Engineer: The target is the DUF4878 domain-containing protein from a Solirubrobacterales bacterium, and the binder is a 69-residue minibinder.
Target sequence: MFSSVDKAMADGDFAGACARFSSHQQATIVAGANRAGIKVTACAGALSTLIKRTGITRAQLAQTFGGGAAPKVQAVSVHGNQATVTYTTSTQGRKYTETDALVRESGQWKADRVVKRDPSG
Starting design: FEGLSPEERRSAEEAVRLTERYKRLSPAAIQERMREVQAGPGTEAAERELDVLIRIFISNIFGNDRFLP
How does the starting design sit?

Analyst: One caution first: every structure and every outcome we discuss is a model's prediction, not a laboratory result. In the modelled complex, the binder's helix 3 supplies most of the greasy contact. Its Phe57, Ile58, Ile61 and Phe62 meet the target's Ile29, Leu47, Leu50 and Phe65, among others. Higher on that helix, Asp51 hydrogen-bonds to the target's Gln63 and Gln92. On helix 2, the side chain of Gln38 hydrogen-bonds to the backbone of target Thr54. In the C-terminal loop, Arg66 forms salt bridges with target Glu98 and Asp100.

Engineer: The first variant carries M34Y on helix 2 and R66N in the C-terminal loop. What happens?

Analyst: Met34 rests against target Ile56. Arg66 has its two salt bridges, touches Val114 and hydrogen-bonds through its backbone to Arg117. The pair is predicted to be severely damaging, so the starting design remains the best design so far. The model finds no dependable placement for this variant, so new contacts can't be read. A likely factor is that asparagine has no charge to offer Glu98 and Asp100, though M34Y may share the blame.

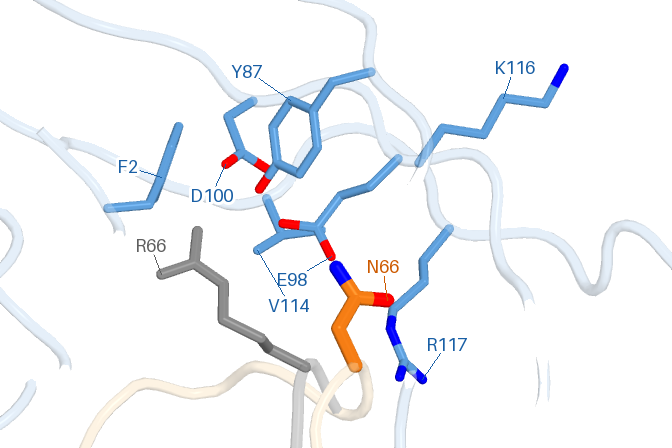
R66N, with the old side chain in gray, the new one in orange and the target's residues, including Glu98, Asp100 and Arg117, in blue; the variant is laid onto the earlier design's pose. Dashes in these pictures mark polar contacts in a single prediction; a bond that most other predictions lack is treated as absent in the text.

Engineer: Next come E2P, near the start of the chain, and I61L, in the middle of the greasy stretch of helix 3. Leucine and isoleucine are the same size. Does that make the swap safe?

Analyst: Glu2 has no lasting contact with the target, while Ile61 touches Ile29, Gly32 and Leu50. This variant is predicted to bind far more weakly, and it is set aside. Leu61 keeps only Leu50, Phe62 loses Leu47, and Arg55 loses its bond to the backbone of Gln63. Perhaps the different branching of leucine fits this spot less well, but E2P is not ruled out as a cause.

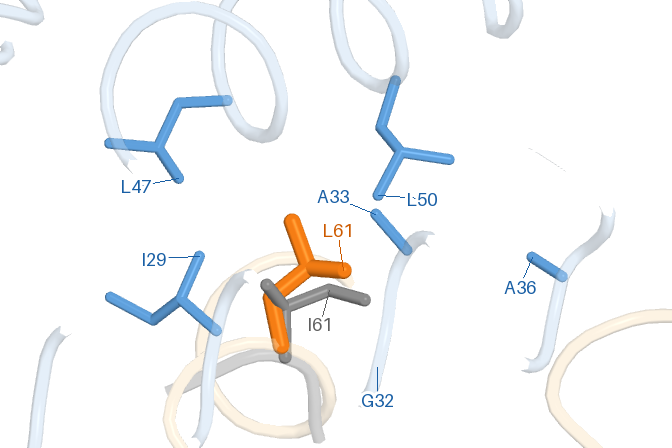
I61L beside the target's Ile29, Gly32, Leu47 and Leu50.

Engineer: Now P27S on helix 2 with F62Y on helix 3. Tyrosine is phenylalanine plus a hydroxyl, so is that a small matter?

Analyst: Pro27 has no steady partner. Phe62 sits against target Phe21, Ile29, Leu47 and Phe65, and its backbone bonds to Gln25. Together the changes are expected to reduce affinity, and the best design so far stands. Tyr62 keeps everything except Leu47. Farther off, Arg66 trades its salt bridge with Asp100 for one with Asp6. The added hydroxyl may be unwelcome among greasy neighbors, although P27S could contribute.

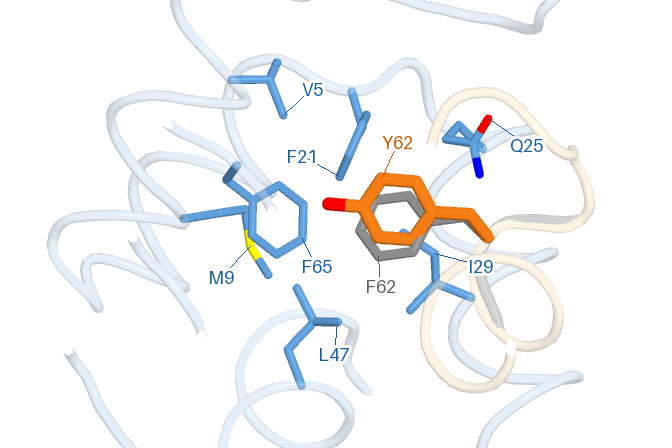
F62Y beside the target's Phe21, Gln25, Ile29, Leu47 and Phe65.

Engineer: This variant has F1Y at the first residue and Q38L on helix 2. What does Gln38 do beforehand?

Analyst: Its side chain hydrogen-bonds to the backbone of target Thr54; Phe1 has no steady contact. The variant is computed to be strongly unfavorable and isn't carried forward. Tyr1 now touches Arg94, but Leu38 holds nothing, and the binder's Leu4 lets go of Gly93. A leucine side chain cannot hydrogen-bond, which plausibly explains part of the drop.

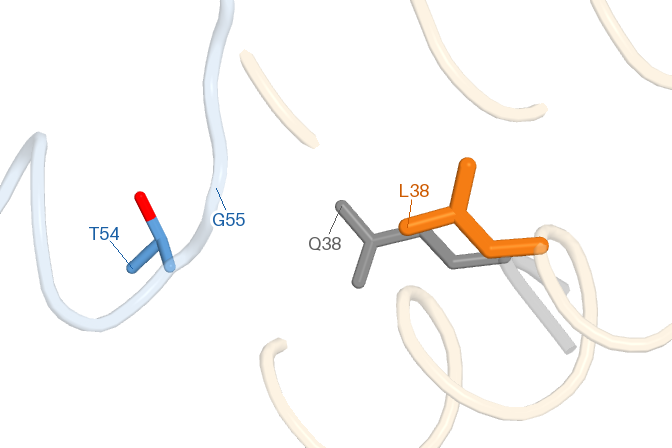
Q38L beside the target's Thr54 and Gly55.

Engineer: Two helix 3 changes together: F57W and I61T. One side chain grows and the other turns polar.

Analyst: Phe57 lies against target Leu50 and Thr54, and Ile61 against Ile29, Gly32 and Leu50. The pair is predicted to impair binding badly, leaving the best design so far in place. No reliable pose emerges, so there are no new contacts to compare. Bulky tryptophan may not fit and threonine is less greasy than isoleucine, but the two effects can't be separated.

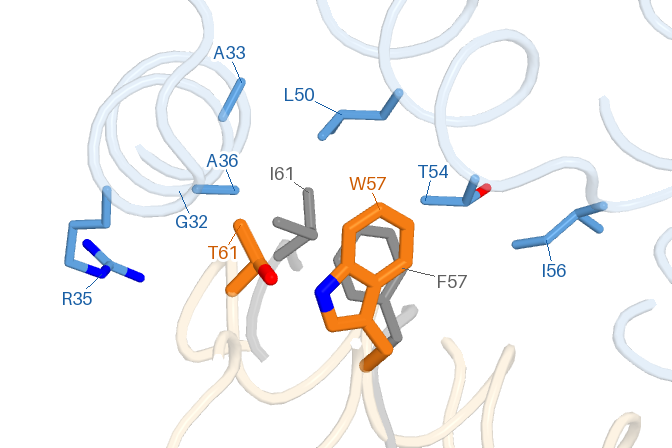
I61T and F57W near the target's Gly32, Leu50, Thr54 and Ile56, with the variant laid onto the earlier design's pose.

Engineer: What about E2D with R55L, the latter on helix 3?

Analyst: Glu2 is again without a steady partner. Arg55 hydrogen-bonds to the backbone of target Gln63 and lies along Thr64 and Gln92. The variant is expected to reduce affinity sharply, and it is dropped. Its modelled placement is too uncertain to interpret. Leucine can't replace the arginine's hydrogen bond, which makes R55L the likelier culprit, though not a proven one.

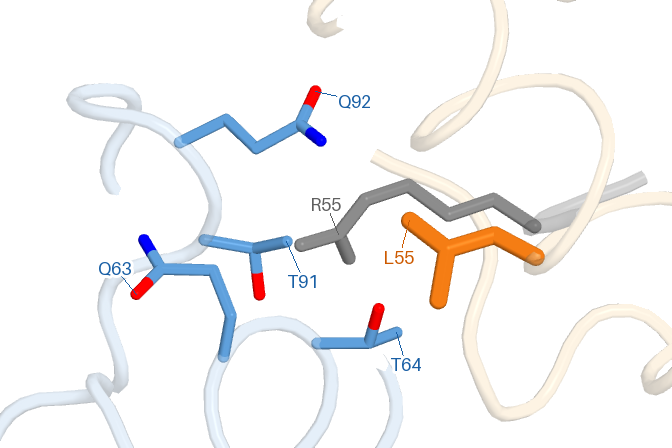
R55L beside the target's Gln63, Thr64, Thr91 and Gln92.

Engineer: Then D51E on helix 3 and L68F in the C-terminal loop. Does a longer acid still work?

Analyst: Asp51 hydrogen-bonds to target Gln63 and Gln92, and Leu68 uses only its backbone, bonding to Arg117. This pair is predicted to be tolerated, with no real change either way, so the best design so far is kept. Glu51 still bonds to Gln63 and now lies against Gln63, Thr64 and Gln92. Phe68 retains the backbone bond, although the binder moves somewhat. Glutamate preserves the acid's charge, a reasonable explanation for the mild result.

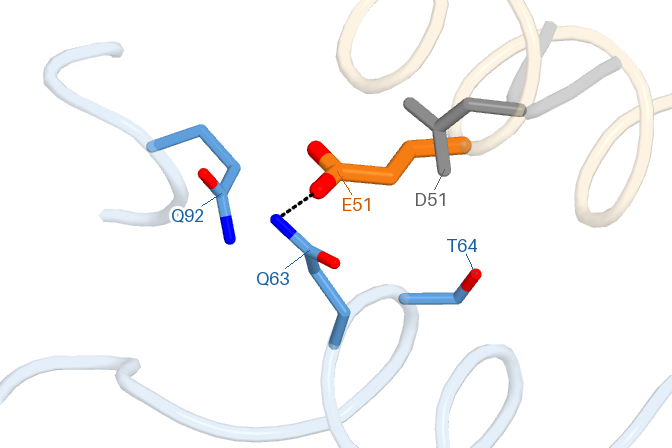
D51E beside the target's Gln63, Thr64 and Gln92.

Engineer: F57V on helix 3 comes with P69D at the very end of the chain. What is at stake?

Analyst: Phe57 covers target Leu50 and Thr54, and the backbone of Pro69 bonds to Tyr96. The variant is computed to be highly unfavorable and goes no further. Val57 touches Thr54 and Ile56 but misses Leu50; Asp69 has no steady contact, and Ile61 loses Ile29 as the binder shifts. Valine is smaller and probably fills the greasy site less well, but the lost contact at the chain end may also count.

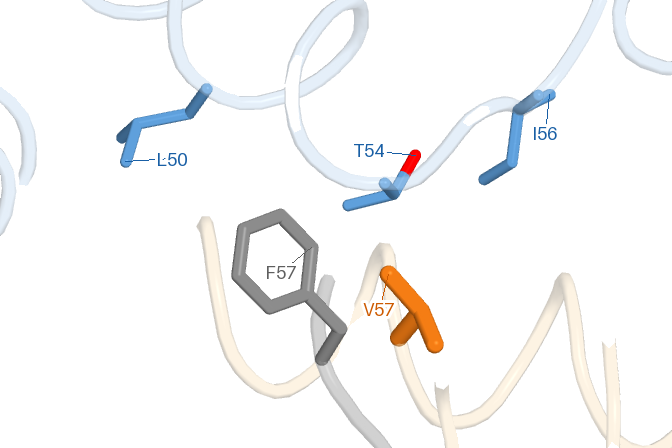
F57V beside the target's Leu50, Thr54 and Ile56.

Engineer: Two helix 2 changes now: P27L and Q38R.

Analyst: Pro27 starts without a steady partner, and Gln38 has its single bond to the backbone of Thr54. Together they are predicted to improve binding, so this variant becomes the best design so far. Arg38 bonds to the backbone of both Thr54 and Gly55, and Leu27 now rests against target Arg35 and Ala36. Met34 loosens its hold on Ile56. Arginine's longer side chain, with more hydrogen-bonding capacity, fits the result, but Leu27 may contribute as much.

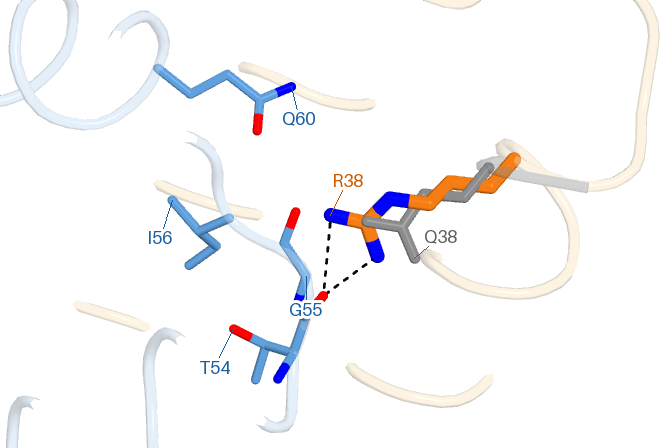
Q38R beside the target's Thr54, Gly55, Ile56 and Gln60.

Engineer: With Leu27 and Arg38 in place, the next variant adds F57T and I58T, both on helix 3.

Analyst: Phe57 touches target Leu50 and Thr54; Ile58 touches Thr64 and Phe65. The double change is predicted to be heavily damaging, and the best design so far holds. Thr57 retains only Leu50 and Thr58 only Phe65. Arg55 also loses its bond to the backbone of Gln63. Two smaller, more polar side chains probably cover this greasy surface poorly.

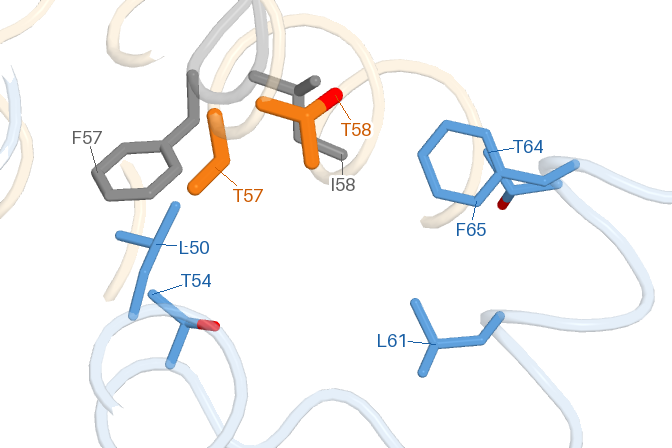
F57T and I58T beside the target's Leu50, Thr54, Leu61, Thr64 and Phe65.

Engineer: M34Y returns, this time with F67Y in the C-terminal loop. Does the new background help?

Analyst: Met34 now only grazes target Thr54 and Ile56, while Phe67 rests against Thr64 and Phe65. The variant is predicted to bind much more weakly and is not kept. The binder lands in a different pose, where neither tyrosine has a lasting contact. Extra polarity at position 67 might hurt, but the contacts don't show which change displaces the binder.

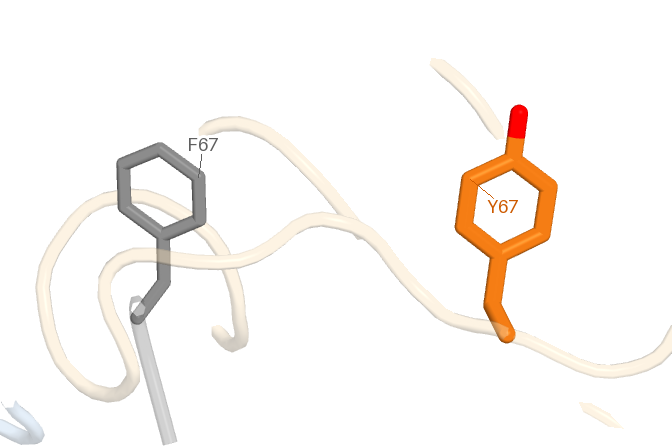
F67Y, with the old binder laid onto the new pose and no target residue close enough to be drawn.

Engineer: Now M34R with D51M. One adds a positive charge and the other removes a negative one.

Analyst: Met34 has only that slight touch, and Asp51 hydrogen-bonds to target Gln92. The outcome is expected to be a large loss of affinity, so the best design so far is unchanged. Again the modelled pose is different, and both new residues lack steady partners. Methionine can't supply the acid's hydrogen bond, a plausible part of the problem, with M34R also under suspicion.

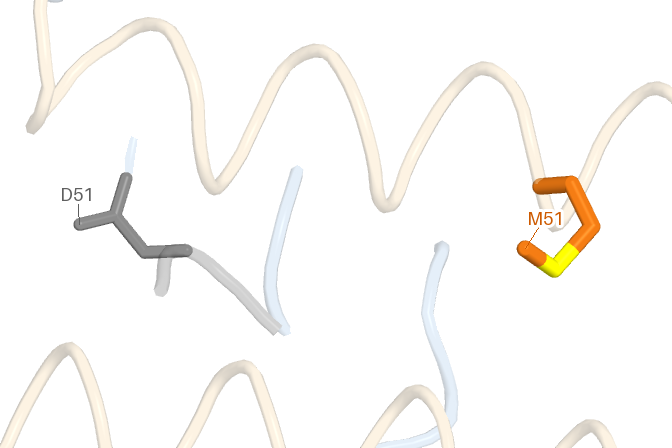
D51M, with the old binder laid onto the new pose and no target residue close enough to be drawn.

Engineer: Position 51 again, with D51H, plus L68M in the loop. Can histidine stand in for the acid?

Analyst: Asp51 bonds to Gln92, and the backbone of Leu68 to Arg117. This variant is computed to be very unfavorable and is discarded. Yet His51 keeps the Gln92 bond and adds contact with Gln63, and Met68 keeps its backbone bond. Elsewhere, Phe62 loses Phe65 and Phe67 loses Thr64. Losing the acid's negative charge may matter, but the contacts leave the size of the drop largely unexplained.

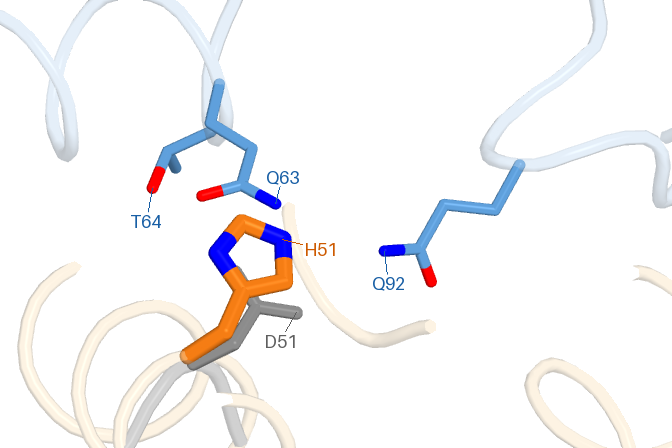
D51H beside the target's Gln63, Thr64 and Gln92.

Engineer: I58F puts an aromatic ring on helix 3, and L68F comes along.

Analyst: Ile58 touches target Thr64 and Phe65; Leu68 has its backbone bond to Arg117. The pair is predicted to impair binding, and the best design so far stays. That is surprising from the contacts alone: Phe58 reaches Ile51, Ile56 and Leu61 as well as the old partners, and Phe68 retains its bond. Leu27 does lose Arg35. The larger ring may come at a cost that a contact list doesn't show.

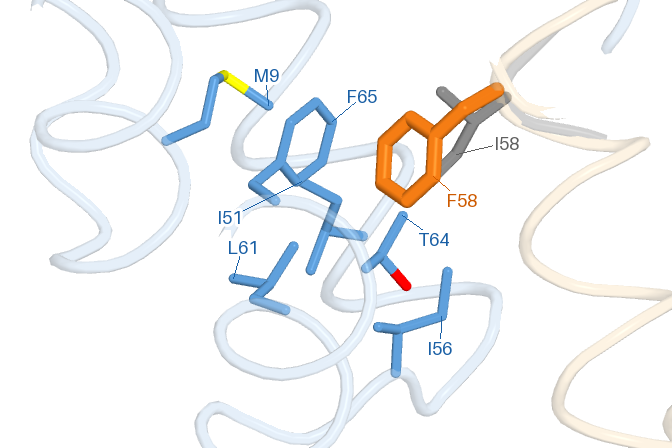
I58F beside the target's Ile51, Ile56, Leu61, Thr64 and Phe65.

Engineer: Next, A12S on helix 1 and N64T in the C-terminal loop.

Analyst: Ala12 only brushes target Gln92, and the binder's Asn64 lies against Val114. The variant is predicted to be advantageous and becomes the best design so far, carrying Ser12 and Thr64 along with Leu27 and Arg38. Ser12 hydrogen-bonds to the backbone of Gln92 and to Arg94, and the binder's Val16 gains contact with Arg94. Thr64 nearly loses Val114. Serine's hydroxyl, absent from alanine, probably helps, though N64T isn't tested separately.

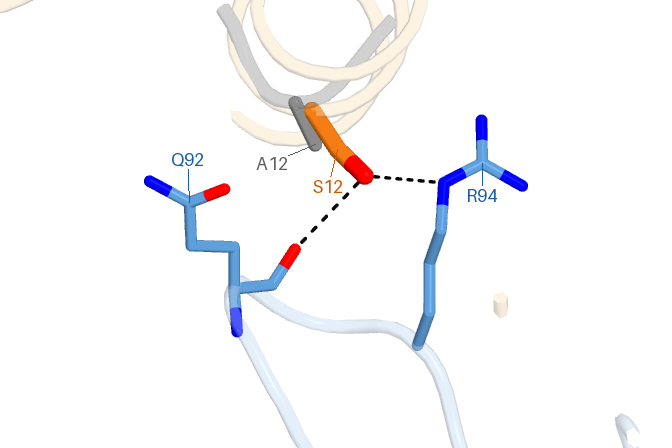
A12S beside the target's Gln92 and Arg94.

Engineer: A15F stays on helix 1, and P69G changes the chain end.

Analyst: Ala15 brushes target Gln92, and Pro69 lightly meets Thr91, Gln92, Arg94 and Tyr96. The changes are expected to reduce affinity, so they are left out. Phe15 gains fuller contact with Thr91 and Gln92, while Gly69 only skims Tyr96 and Arg117. Glycine has no side chain to offer, which may cost something, but the contacts don't settle the matter.

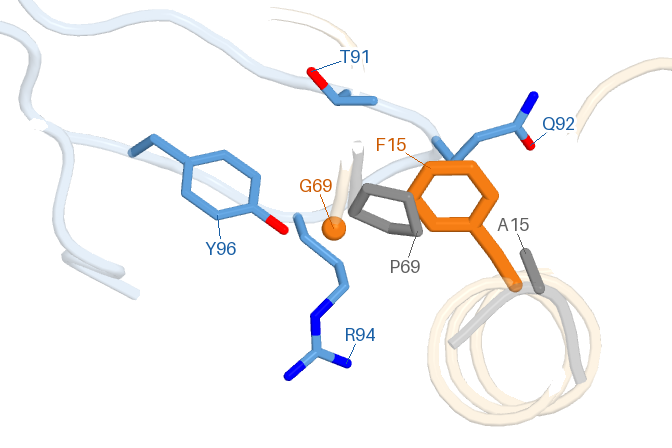
P69G and A15F beside the target's Thr91, Gln92, Arg94 and Tyr96.

Engineer: F57V comes back, now with F62N.

Analyst: Phe57 touches target Leu50 and Thr54. Phe62 meets Phe21, Ile29, Leu47 and Phe65, with its backbone bonded to Gln25. The variant is predicted to be profoundly damaging and is rejected. Val57 keeps both partners. Asn62 keeps the backbone bond and adds another to Gln25, but of its four greasy neighbors only Ile29 remains. A polar side chain suits that setting poorly, so F62N looks like the larger suspect, without proof.

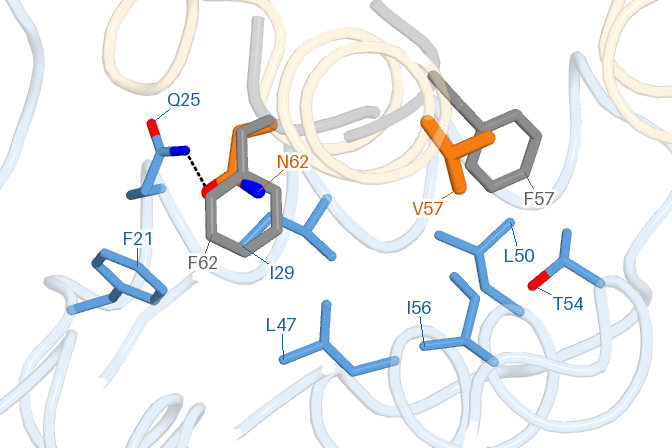
F62N and F57V beside the target's Phe21, Gln25, Ile29, Leu47, Leu50 and Thr54.

Engineer: F1K and I61A: a charge at the start of the chain and a smaller residue on helix 3.

Analyst: Phe1 now lies against target Arg94, and Ile61 against Ile29, Gly32 and Leu50. Together the changes are predicted to bind more weakly, and the best design so far remains. Lys1 has no steady contact, Ala61 keeps only Leu50, and Ser12 loses the backbone of Gln92 as the binder shifts. Alanine's small size probably leaves the greasy site underfilled; lysine's positive charge near Arg94 may not help either.

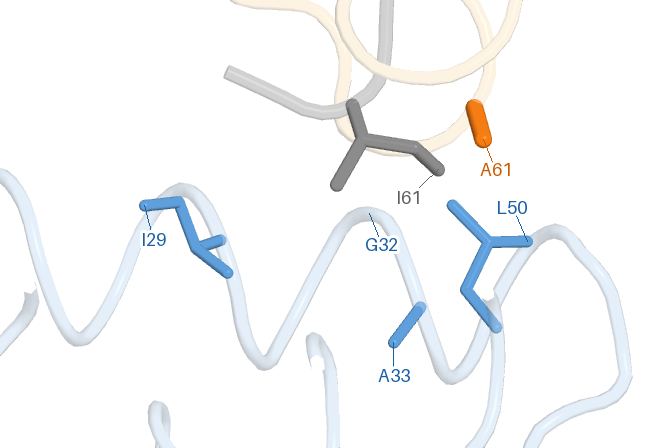
I61A beside the target's Ile29, Gly32, Ala33 and Leu50.

Engineer: Two neighbors in the C-terminal loop: R66Y and F67K.

Analyst: Arg66 has its salt bridges with target Glu98 and Asp100, contact with Val114 and a backbone bond to Arg117. Phe67 touches Thr64 and Phe65. The pair is computed to be unfavorable and isn't adopted. Tyr66 turns to Met1, Phe65 and Asp6, while Lys67 forms a salt bridge with Asp6 and keeps Phe67's old partners. The new links apparently don't make up for losing Arg66's positive charge beside Glu98 and Asp100.

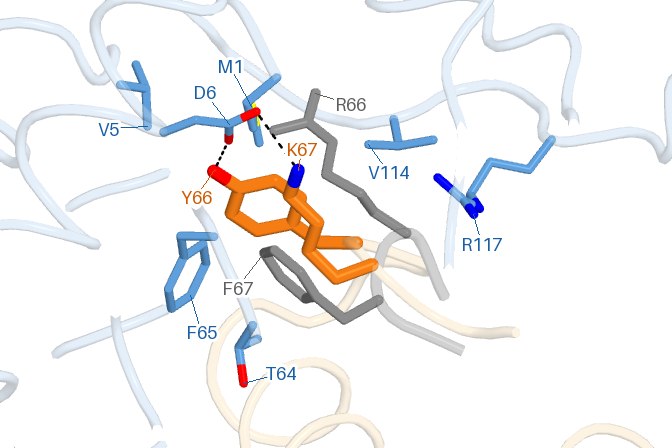
R66Y and F67K beside the target's Met1, Asp6, Thr64, Phe65, Val114 and Arg117.

Engineer: So which design finishes on top?

Analyst: The one with P27L, Q38R, A12S and N64T. It is predicted to bind far more tightly than the starting design, and its modelled interface is confident.
Final design: FEGLSPEERRSSEEAVRLTERYKRLSLAAIQERMREVRAGPGTEAAERELDVLIRIFISNIFGTDRFLP

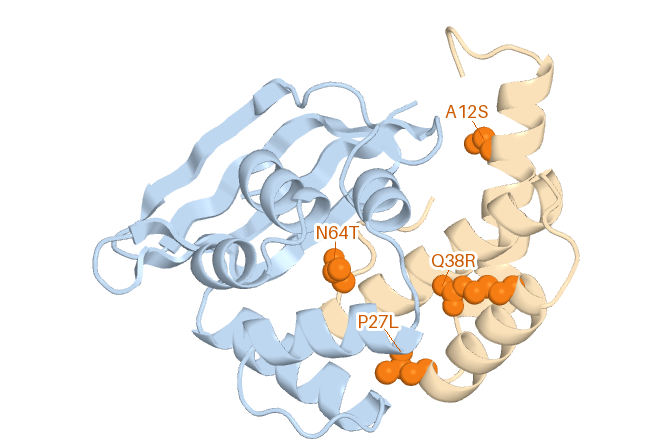
The whole final complex, with the target in pale blue, the binder in pale orange and the side chains that differ from the start shown as orange spheres.

Engineer: What does this target want from a binder?

Analyst: The predictions favor a greasy helix 3: Phe57, Ile58, Ile61 and Phe62 against target Ile29, Leu47, Leu50 and Phe65. Every replacement tried there falls in a losing pair, whether smaller, more polar or, at 57 and 58, a bulkier aromatic. Around that patch, polar side chains need specific partners. An acid suits position 51, where glutamate is tolerated but methionine and histidine appear in poor pairs. Arginine is favored at 55, at 66 facing Glu98 and Asp100, and at 38, where it reaches the backbone of Thr54 and Gly55. Serine at 12 and leucine at 27 look useful, though each arrives with a partner change. Phe67 and Met34 are best left alone, the latter for reasons the contacts don't explain. Position 68 seems more forgiving, since its backbone bond survives each change. The main things to avoid are polar or undersized residues in the greasy patch and the loss of Arg66's charge. Because all changes come in pairs, these are leanings, not isolated effects.